User: What surface does this minibinder cover on its target, a DUF4375 domain-containing protein from Gammaproteobacteria?

Target sequence: MNQIPTEEDWIESPSGLIEDLDVLHAHDIFIGKSNAEMLPEYKGHVLMLSEDLYWMPKKPFQYYIFGFRDYVINGDFGFYERSDAASAFLELILIKLKKQPDYVLPVLPDLFKDIEYIANHQALYEADEDIYGNFKALWAEINEYSTDT

Starting binder sequence: MKIKKVRFKFIRRATRRVRRKIRKLEQKNDDDDEEDRRRRIKAGKEKLRRFKKLRPKYVAYYEERLKQ

The predicted pose of the binder on its target:
């Protein structure tokens, strides 16, 4: 978890190649970089990088999700990005819990306090409920997956 | 190889959200923050311009990778 994912961590195919173009895009952006090195890249690109995280293999996802968390919590946002950052982070966690829970459940205890903070500060993120929906509702769904396991 | 629609779907959703934020700012009558309101509207329009460029950028990226 504290080590930058290696080339081997990105390979899911017996061929030894990254065959999915969406996985390849995420690999090309993140390979060889720490969460600290990626942090400046989020400003202006949060939605693109959130999509890259969605496509990552398990081990890169489990490392880089903490970098995304750091961006959402630390708050050096580009224009209009705070709402997208917070919304995309919560939605990414929830969709992964629904479709690939083994990606998230091992790291969820280390993210839980930050997820709770984000969900309970929707106004701070300027995520108008009529545009972004209700963050506490997303949090309630996330809690159902964490408490039922 | 067909480019996956997931990436283009988020572009449309993000564009819609920015347009709604701009509309809400244009409807405000609070003069205390007029310069900030103008700056936010200008930034939103620039973000919409950047979103228009994302689809061709992804297409070009995938076309180049498919050659390899």
């Amino acid at each position: 978890m504290n080590q930058i994912p290696t080339e081997e961590d990105w390979i899911e195919s017996p061929s030894g190649l990254i065959e999915d173009l969406d996985v390849l895009h995420a690999h090309d952006i993140f390979i060889g970089k720490s969460n600290a090195e990626m942090l400046p890249e989020y400003k202006g690109h949060v939605l693109m990088l959130s999509e890259d995280l969605y496509w990552m293999p398990k081990k890169p996802f489990q490392y880089y999700i903490f970098g995304f968390r750091d961006y959402v919590i630390n708050g050096d946002f580009g224009f209009y990005e705070r709402s997208d950052a917070a919304s995309a982070f919560l939605e990414l966690i929830l969709i992964k819990l629904k479709k690939q829970p083994d990606y998230v459940l091992p790291v969820l205890p280390d993210l839980f306090k930050d997820i709770e903070y984000i969900a309970n500060h929707q106004a701070l993120y300027e995520a108008d409920e009529d545009i972004y929906g209700n963050f506490k509702a997303l949090w309630a769904e996330i809690n159902e997956y964490s408490t039922d396991t | 190889m067909k480019i996956k629609k997931v990436r283009f779907k988020f572009i449309r959703r993000a564009t819609r959200r920015v347009r709604r934020k701009i509309r809400k700012l244009e409807q405000k009558n609070d003069d205390d923050d007029e310069e900030d309101r103008r700056r936010r509207i200008k930034a939103g329009k620039e973000k919409l311009r950047r979103f228009k460029k994302l689809r061709p950028k992804y297409v070009a990226y995938y076309e180049e990778r498919l050659k390899q």

Reply: It covers a largely helical surface where acidic side chains surround hydrophobic patches, including the target's L21 and L24, L47 and M48, and F79 and Y80. The 68-residue binder lays two helices across it. All structures and changes in binding here come from computation, not experiment.

User: In the binder's second helix, R40 forms a salt bridge with target E126 and a backbone hydrogen bond to target Y80. What does R40L do?

Reply: Predicted affinity is lower, so the starting design stays. The new complex cannot be modelled reliably, which leaves loss of the salt bridge as only a possible cause.

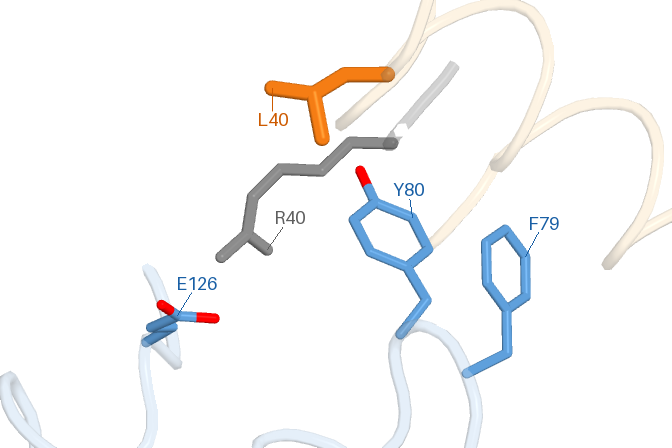
R40L beside target F79, Y80 and E126, with the old side chain in gray, the new one in orange and target residues in blue. Each close-up shows one of several predicted models, with close polar atoms joined by dashes; the discussion ignores those that don't recur across predictions.

User: What about R49E, on the same helix, where the arginine has no stable contact with the target?

Reply: The modelled interface improves, making this the best design so far. E49 has no stable contact either, while binder R40 takes over from R39 against target F79. The contacts offer no clear explanation, though easing repulsion within a very positive binder might help.

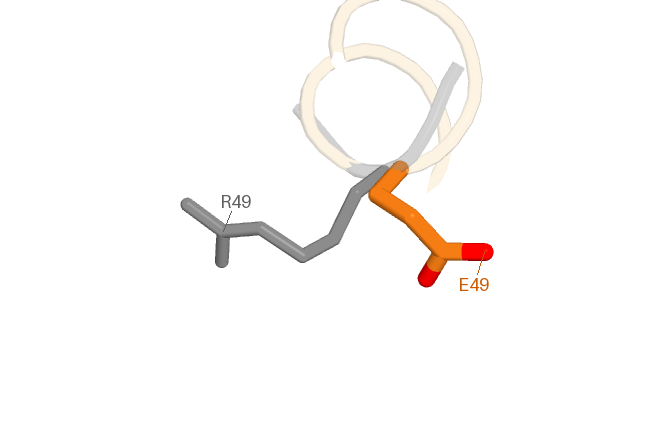
R49E, with no target residue near enough to show.

User: Keeping R49E, how does K21Q+Y61W fare? In the first helix, K21 lies against target F79, Y80 and Y132 and hydrogen-bonds to S83 and the backbones of F79 and E126. In the second, Y61 rests on target H25 and hydrogen-bonds to D28 and the backbones of L24 and H25.

Reply: This design is a poorer predicted binder, and the pair is dropped. Q21 touches only target I131, while W61 meets target L24, H25 and D28 without the hydrogen bonds. Lost polar contacts may be responsible, but this design cannot separate the swaps.

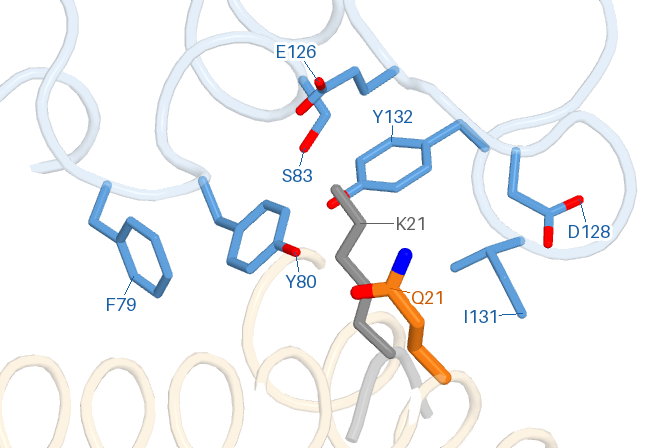
K21Q among target F79, Y80, S83, E126, D128, I131 and Y132.

User: A43, in the binder's second helix, only grazes target Y80. What happens with A43G?

Reply: Predicted affinity is much lower, so alanine stays. Glycine makes no lasting contact, binder F10 leaves target L47, and binder K21 loses its bond to the backbone of target E126. The cost may come from these wider shifts more than from the small local contact.

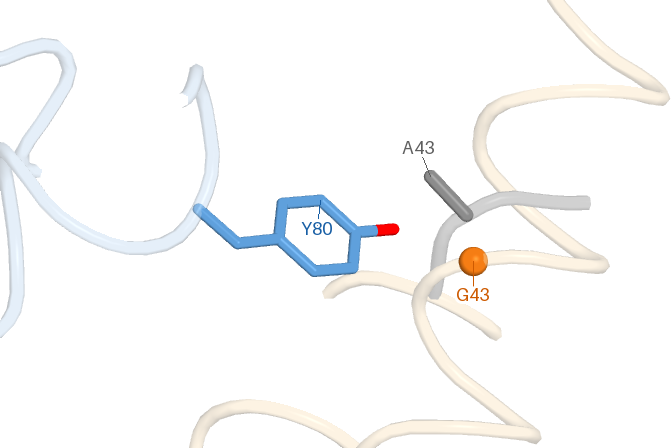
A43G next to target Y80.

User: And R40L with R49E in place? Here R40 leans on target F79 as well as bonding to Y80 and E126.

Reply: The modelled interface deteriorates sharply, and arginine is retained. Leucine preserves the packing on target F79 and the backbone bond to Y80, but cannot pair with E126, which also loses its bond to binder K21. This suggests that the charge matters beyond the packing.

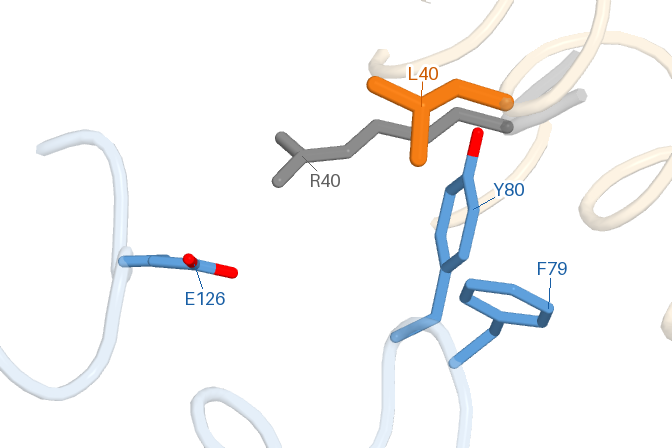
R40L with target F79, Y80 and E126.

User: I3 sits in the binder's opening loop without a persistent target contact. How does I3G compare?

Reply: It is a poorer predicted binder than the best design so far and is set aside. G3 brushes target D22 and W55, while binder K4 comes off W55. Glycine may make the loop too flexible.

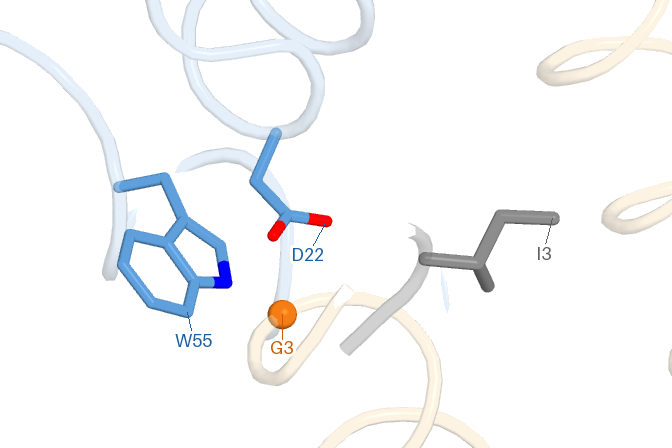
I3G near target D22 and W55, with the old binder superimposed on the new pose.

User: What of K4Y+R40Q? In that loop, K4 pairs with target D20 and touches D22 and W55, while binder R40 holds target F79, Y80 and E126.

Reply: Predicted affinity is far lower, so neither swap is kept. Y4 hardly reaches target D22, and Q40 retains only the backbone bond to target Y80. Each swap removes a salt bridge to an acidic surface, so either could contribute.

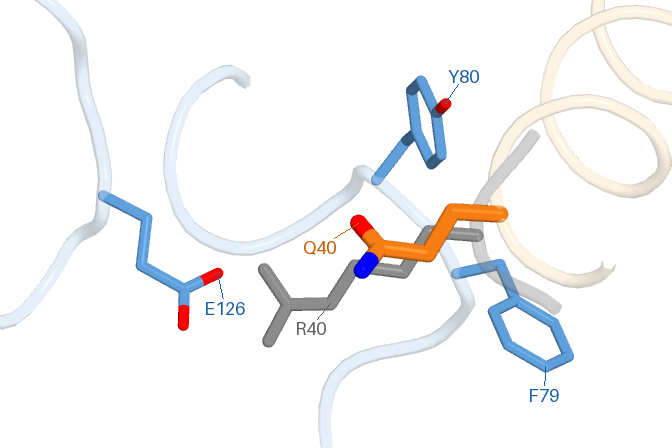
R40Q beside target F79, Y80 and E126.

User: How about V6S+K57E? V6 in the first helix skims target W55, and K57 in the second makes no regular contact.

Reply: Predicted affinity is higher, and both swaps join R49E in the best design so far. S6 still skims target W55, and E57 remains unengaged. Elsewhere, binder K4 gains a salt bridge to target D22, and binder R7 and F8 settle against target E51 and M48 respectively, though some other contacts go. The benefit looks indirect and cannot be assigned to either swap.

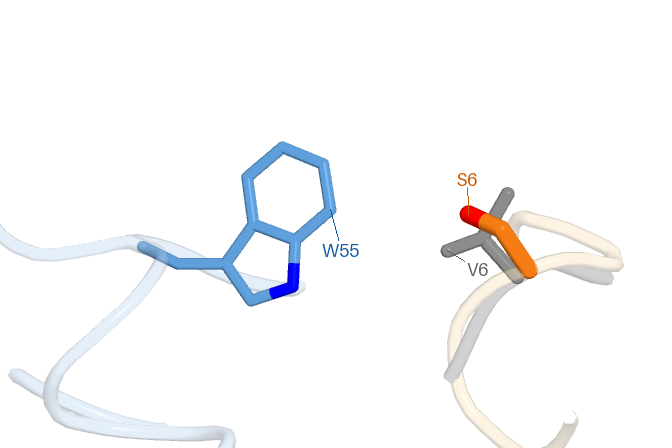
V6S next to target W55.

User: F10, in the binder's first helix, nestles against target L47, M48 and E51. Binder Y61 contacts target H25 and hydrogen-bonds to D28. What does F10N+Y61R give?

Reply: The modelled interface deteriorates, and both aromatics stay. N10 hydrogen-bonds to the backbone of target L47, while R61 only brushes target H25 and I29. The polar replacements probably fail to make up for the rings' broad packing, though their separate costs are unknown.

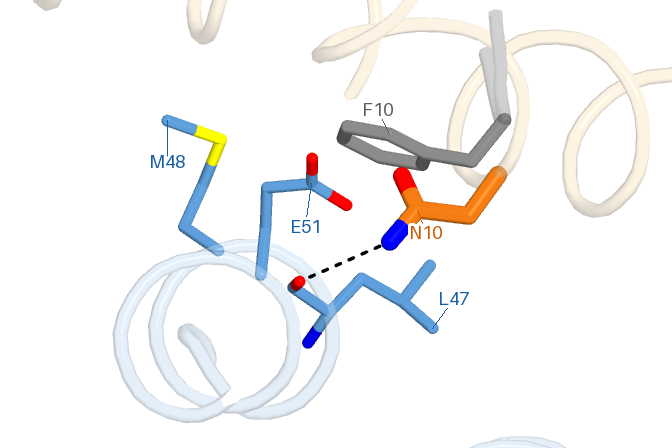
F10N with target L47, M48 and E51.

User: L54, in the binder's second helix, rests on target M48. What follows from L54E?

Reply: The design is a much poorer predicted binder and is discarded. E54 makes no stable contact, and binder F8 also loses target M48. A carboxylate is costly to strip of water, so it probably suits this methionine patch badly.

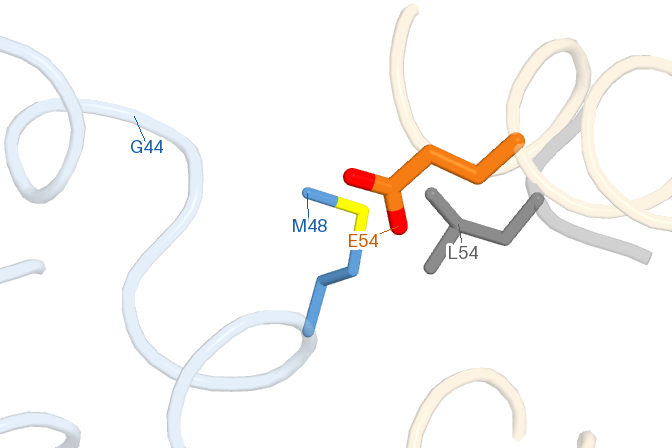
L54E near target G44 and M48.

User: And R13F, where the first-helix arginine forms a salt bridge with target E91?

Reply: Predicted affinity is much lower, so R13 remains. Phenylalanine finds no lasting partner, and the distant bridge from binder K4 to target D22 also disappears. A neutral ring seems unable to substitute for a charge facing glutamate.

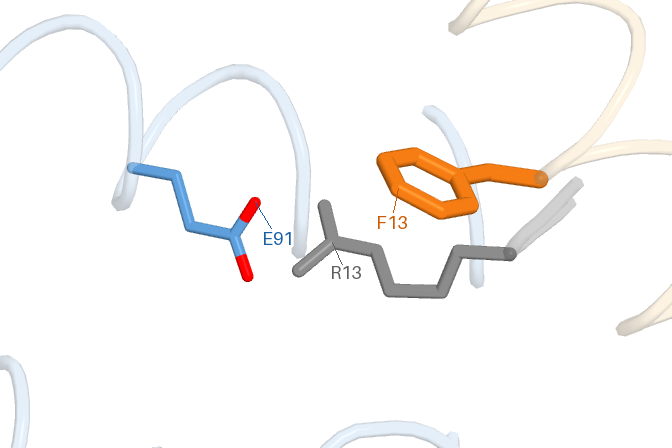
R13F beside target E91.

User: On the same helix, R7 bridges to target D22 and D52 and lies against E51. What does R7G do?

Reply: The modelled interface deteriorates greatly, and the swap is dropped. G7 scarcely touches target D22. Removing the side chain likely leaves this acidic cluster short of a countercharge, and glycine may also loosen the helix.

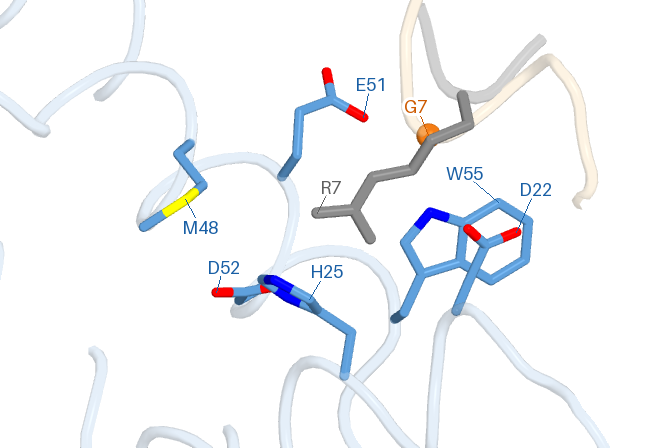
R7G among target D22, H25, M48, E51, D52 and W55.

User: The binder's M1 touches target E19 and L21. How does M1W fare?

Reply: Predicted affinity is essentially unchanged, and methionine stays. W1 keeps the contact with target L21 but not E19. Extra bulk may matter little at a flexible chain end.

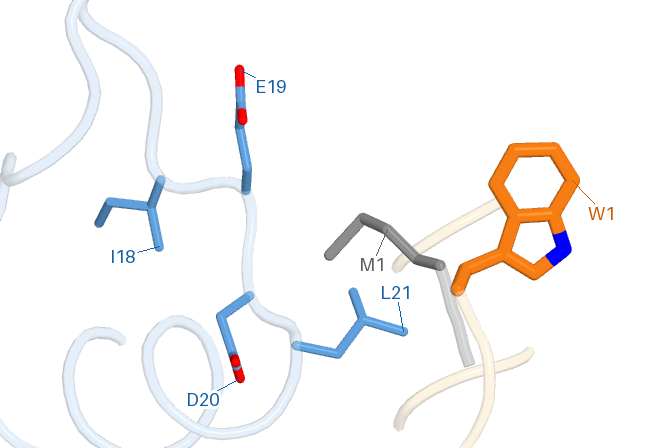
M1W near target I18, E19, D20 and L21.

User: What about Y61W alone? The tyrosine lies against target H25 and D28 and hydrogen-bonds to the latter.

Reply: This is a better predicted binder and becomes the best design so far. W61 preserves those contacts and extends to target L21 and L24, while binder I3 also reaches L21. The larger ring plausibly covers more hydrophobic surface while still donating a hydrogen bond. The earlier setback with K21Q+Y61W may therefore reflect K21Q, although the surrounding sequence differs too.

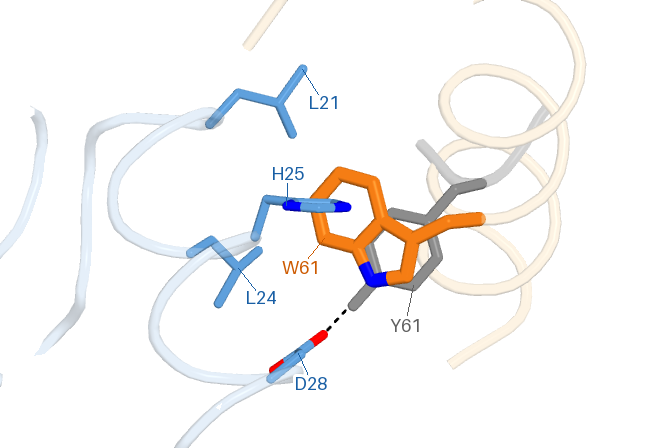
Y61W with target L21, L24, H25 and D28.

User: With W61 carried forward, binder L54 still sits on target M48. What does L54E do here?

Reply: Predicted affinity is far lower, and leucine stays. Glutamate again loses target M48, and although binder Y58 now touches that methionine, it apparently cannot compensate. The repeat supports a hydrophobic side chain here.

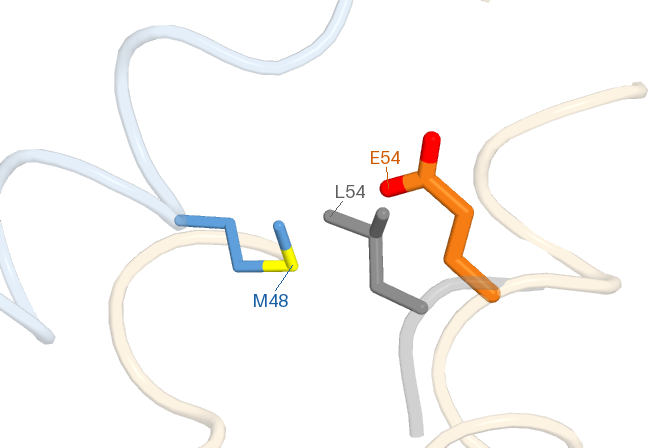
L54E beside target M48.

User: Binder R7 now forms salt bridges with target D22, E51 and D52. What happens with R7K?

Reply: The modelled interface deteriorates markedly, so arginine is kept. Lysine pairs only with target D22, and binder M1 loses its contacts. As both glycine and lysine fall short, the site probably needs arginine's broad guanidinium group, which can engage several carboxylates at once.

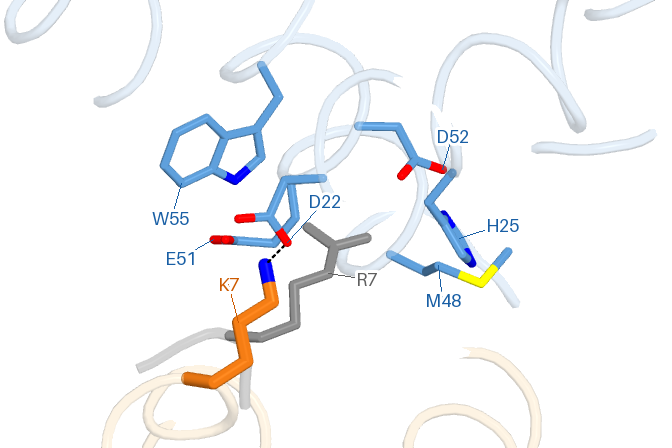
R7K among target D22, H25, M48, E51, D52 and W55.

User: How does R17K+W61F compare? First-helix R17 pairs with target E91 and lies along I131 and Y132. Binder W61 covers target L21, L24 and H25 and hydrogen-bonds to D28.

Reply: It is a far poorer predicted binder, and neither swap is adopted. K17 keeps its packing, but both it and binder R13 lose target E91. F61 gives up target L21 and the hydrogen bond to D28. Either set of losses could explain the drop.

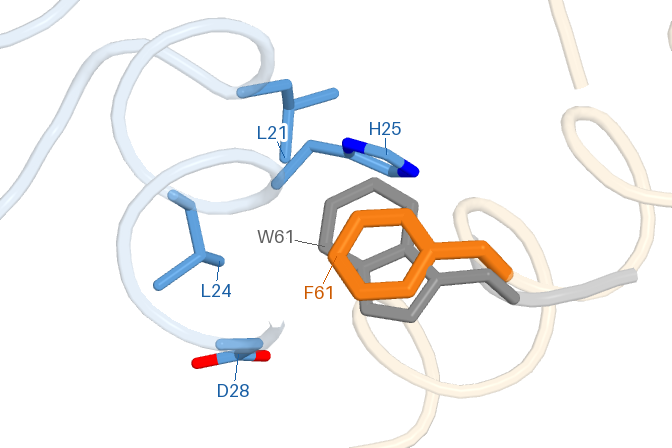
W61F with target L21, L24, H25 and D28.

User: In the best design so far, A43 fits against target F79 and Y80. What does A43G do in this setting?

Reply: Predicted affinity is about the same, and alanine stays. G43 only grazes those rings, but contacts elsewhere hold. The earlier large penalty came with wider rearrangements, so this swap's effect seems to depend on the rest of the binder.

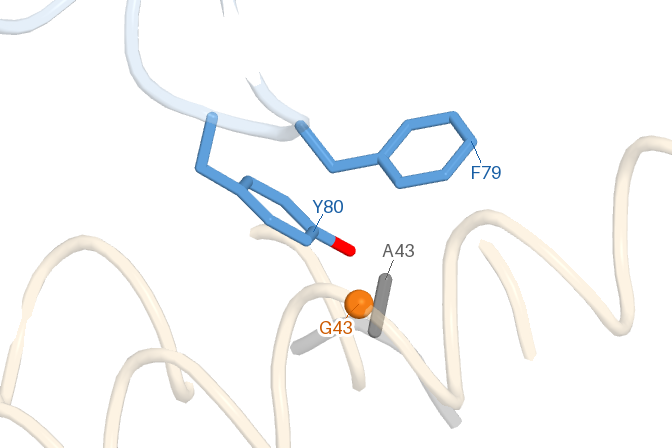
A43G beside target F79 and Y80.

User: Which design comes out best overall?

Reply: The one carrying V6S+R49E+K57E+Y61W. It is a far better predicted binder than the start, and its interface is modelled with confidence.

Final binder sequence: MKIKKSRFKFIRRATRRVRRKIRKLEQKNDDDDEEDRRRRIKAGKEKLERFKKLRPEYVAWYEERLKQ

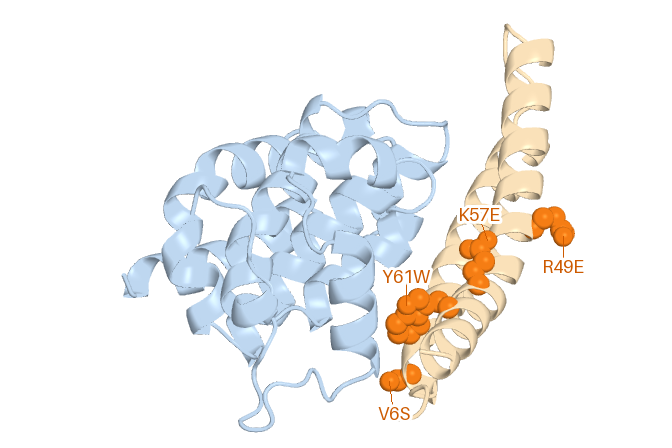
The final complex, with the target in pale blue, the binder in pale orange and side chains that differ from the start as orange spheres.

User: So what does this target want from a binder?

Reply: The predictions favor arginines facing its acids: binder R7 at target D22, E51 and D52, binder R13 at target E91, and binder R40 at target E126. Binder K4, R17 and K21 also look useful, though they change only in paired swaps.

Between these charges, the models favor hydrophobic cover: binder L54 on target M48, probably binder F10 on target L47 and M48, and a tryptophan at binder position 61 that spans target L21, L24 and H25 while hydrogen-bonding to D28. Away from the interface, glutamate is favored at binder position 49, and at 57 together with serine at 6.

The predictions argue against neutralizing the salt-bridging arginines, treating lysine as equivalent at binder position 7, or placing glutamate at 54. Glycine is also disfavored at binder positions 3 and 7, and is neutral at best at 43.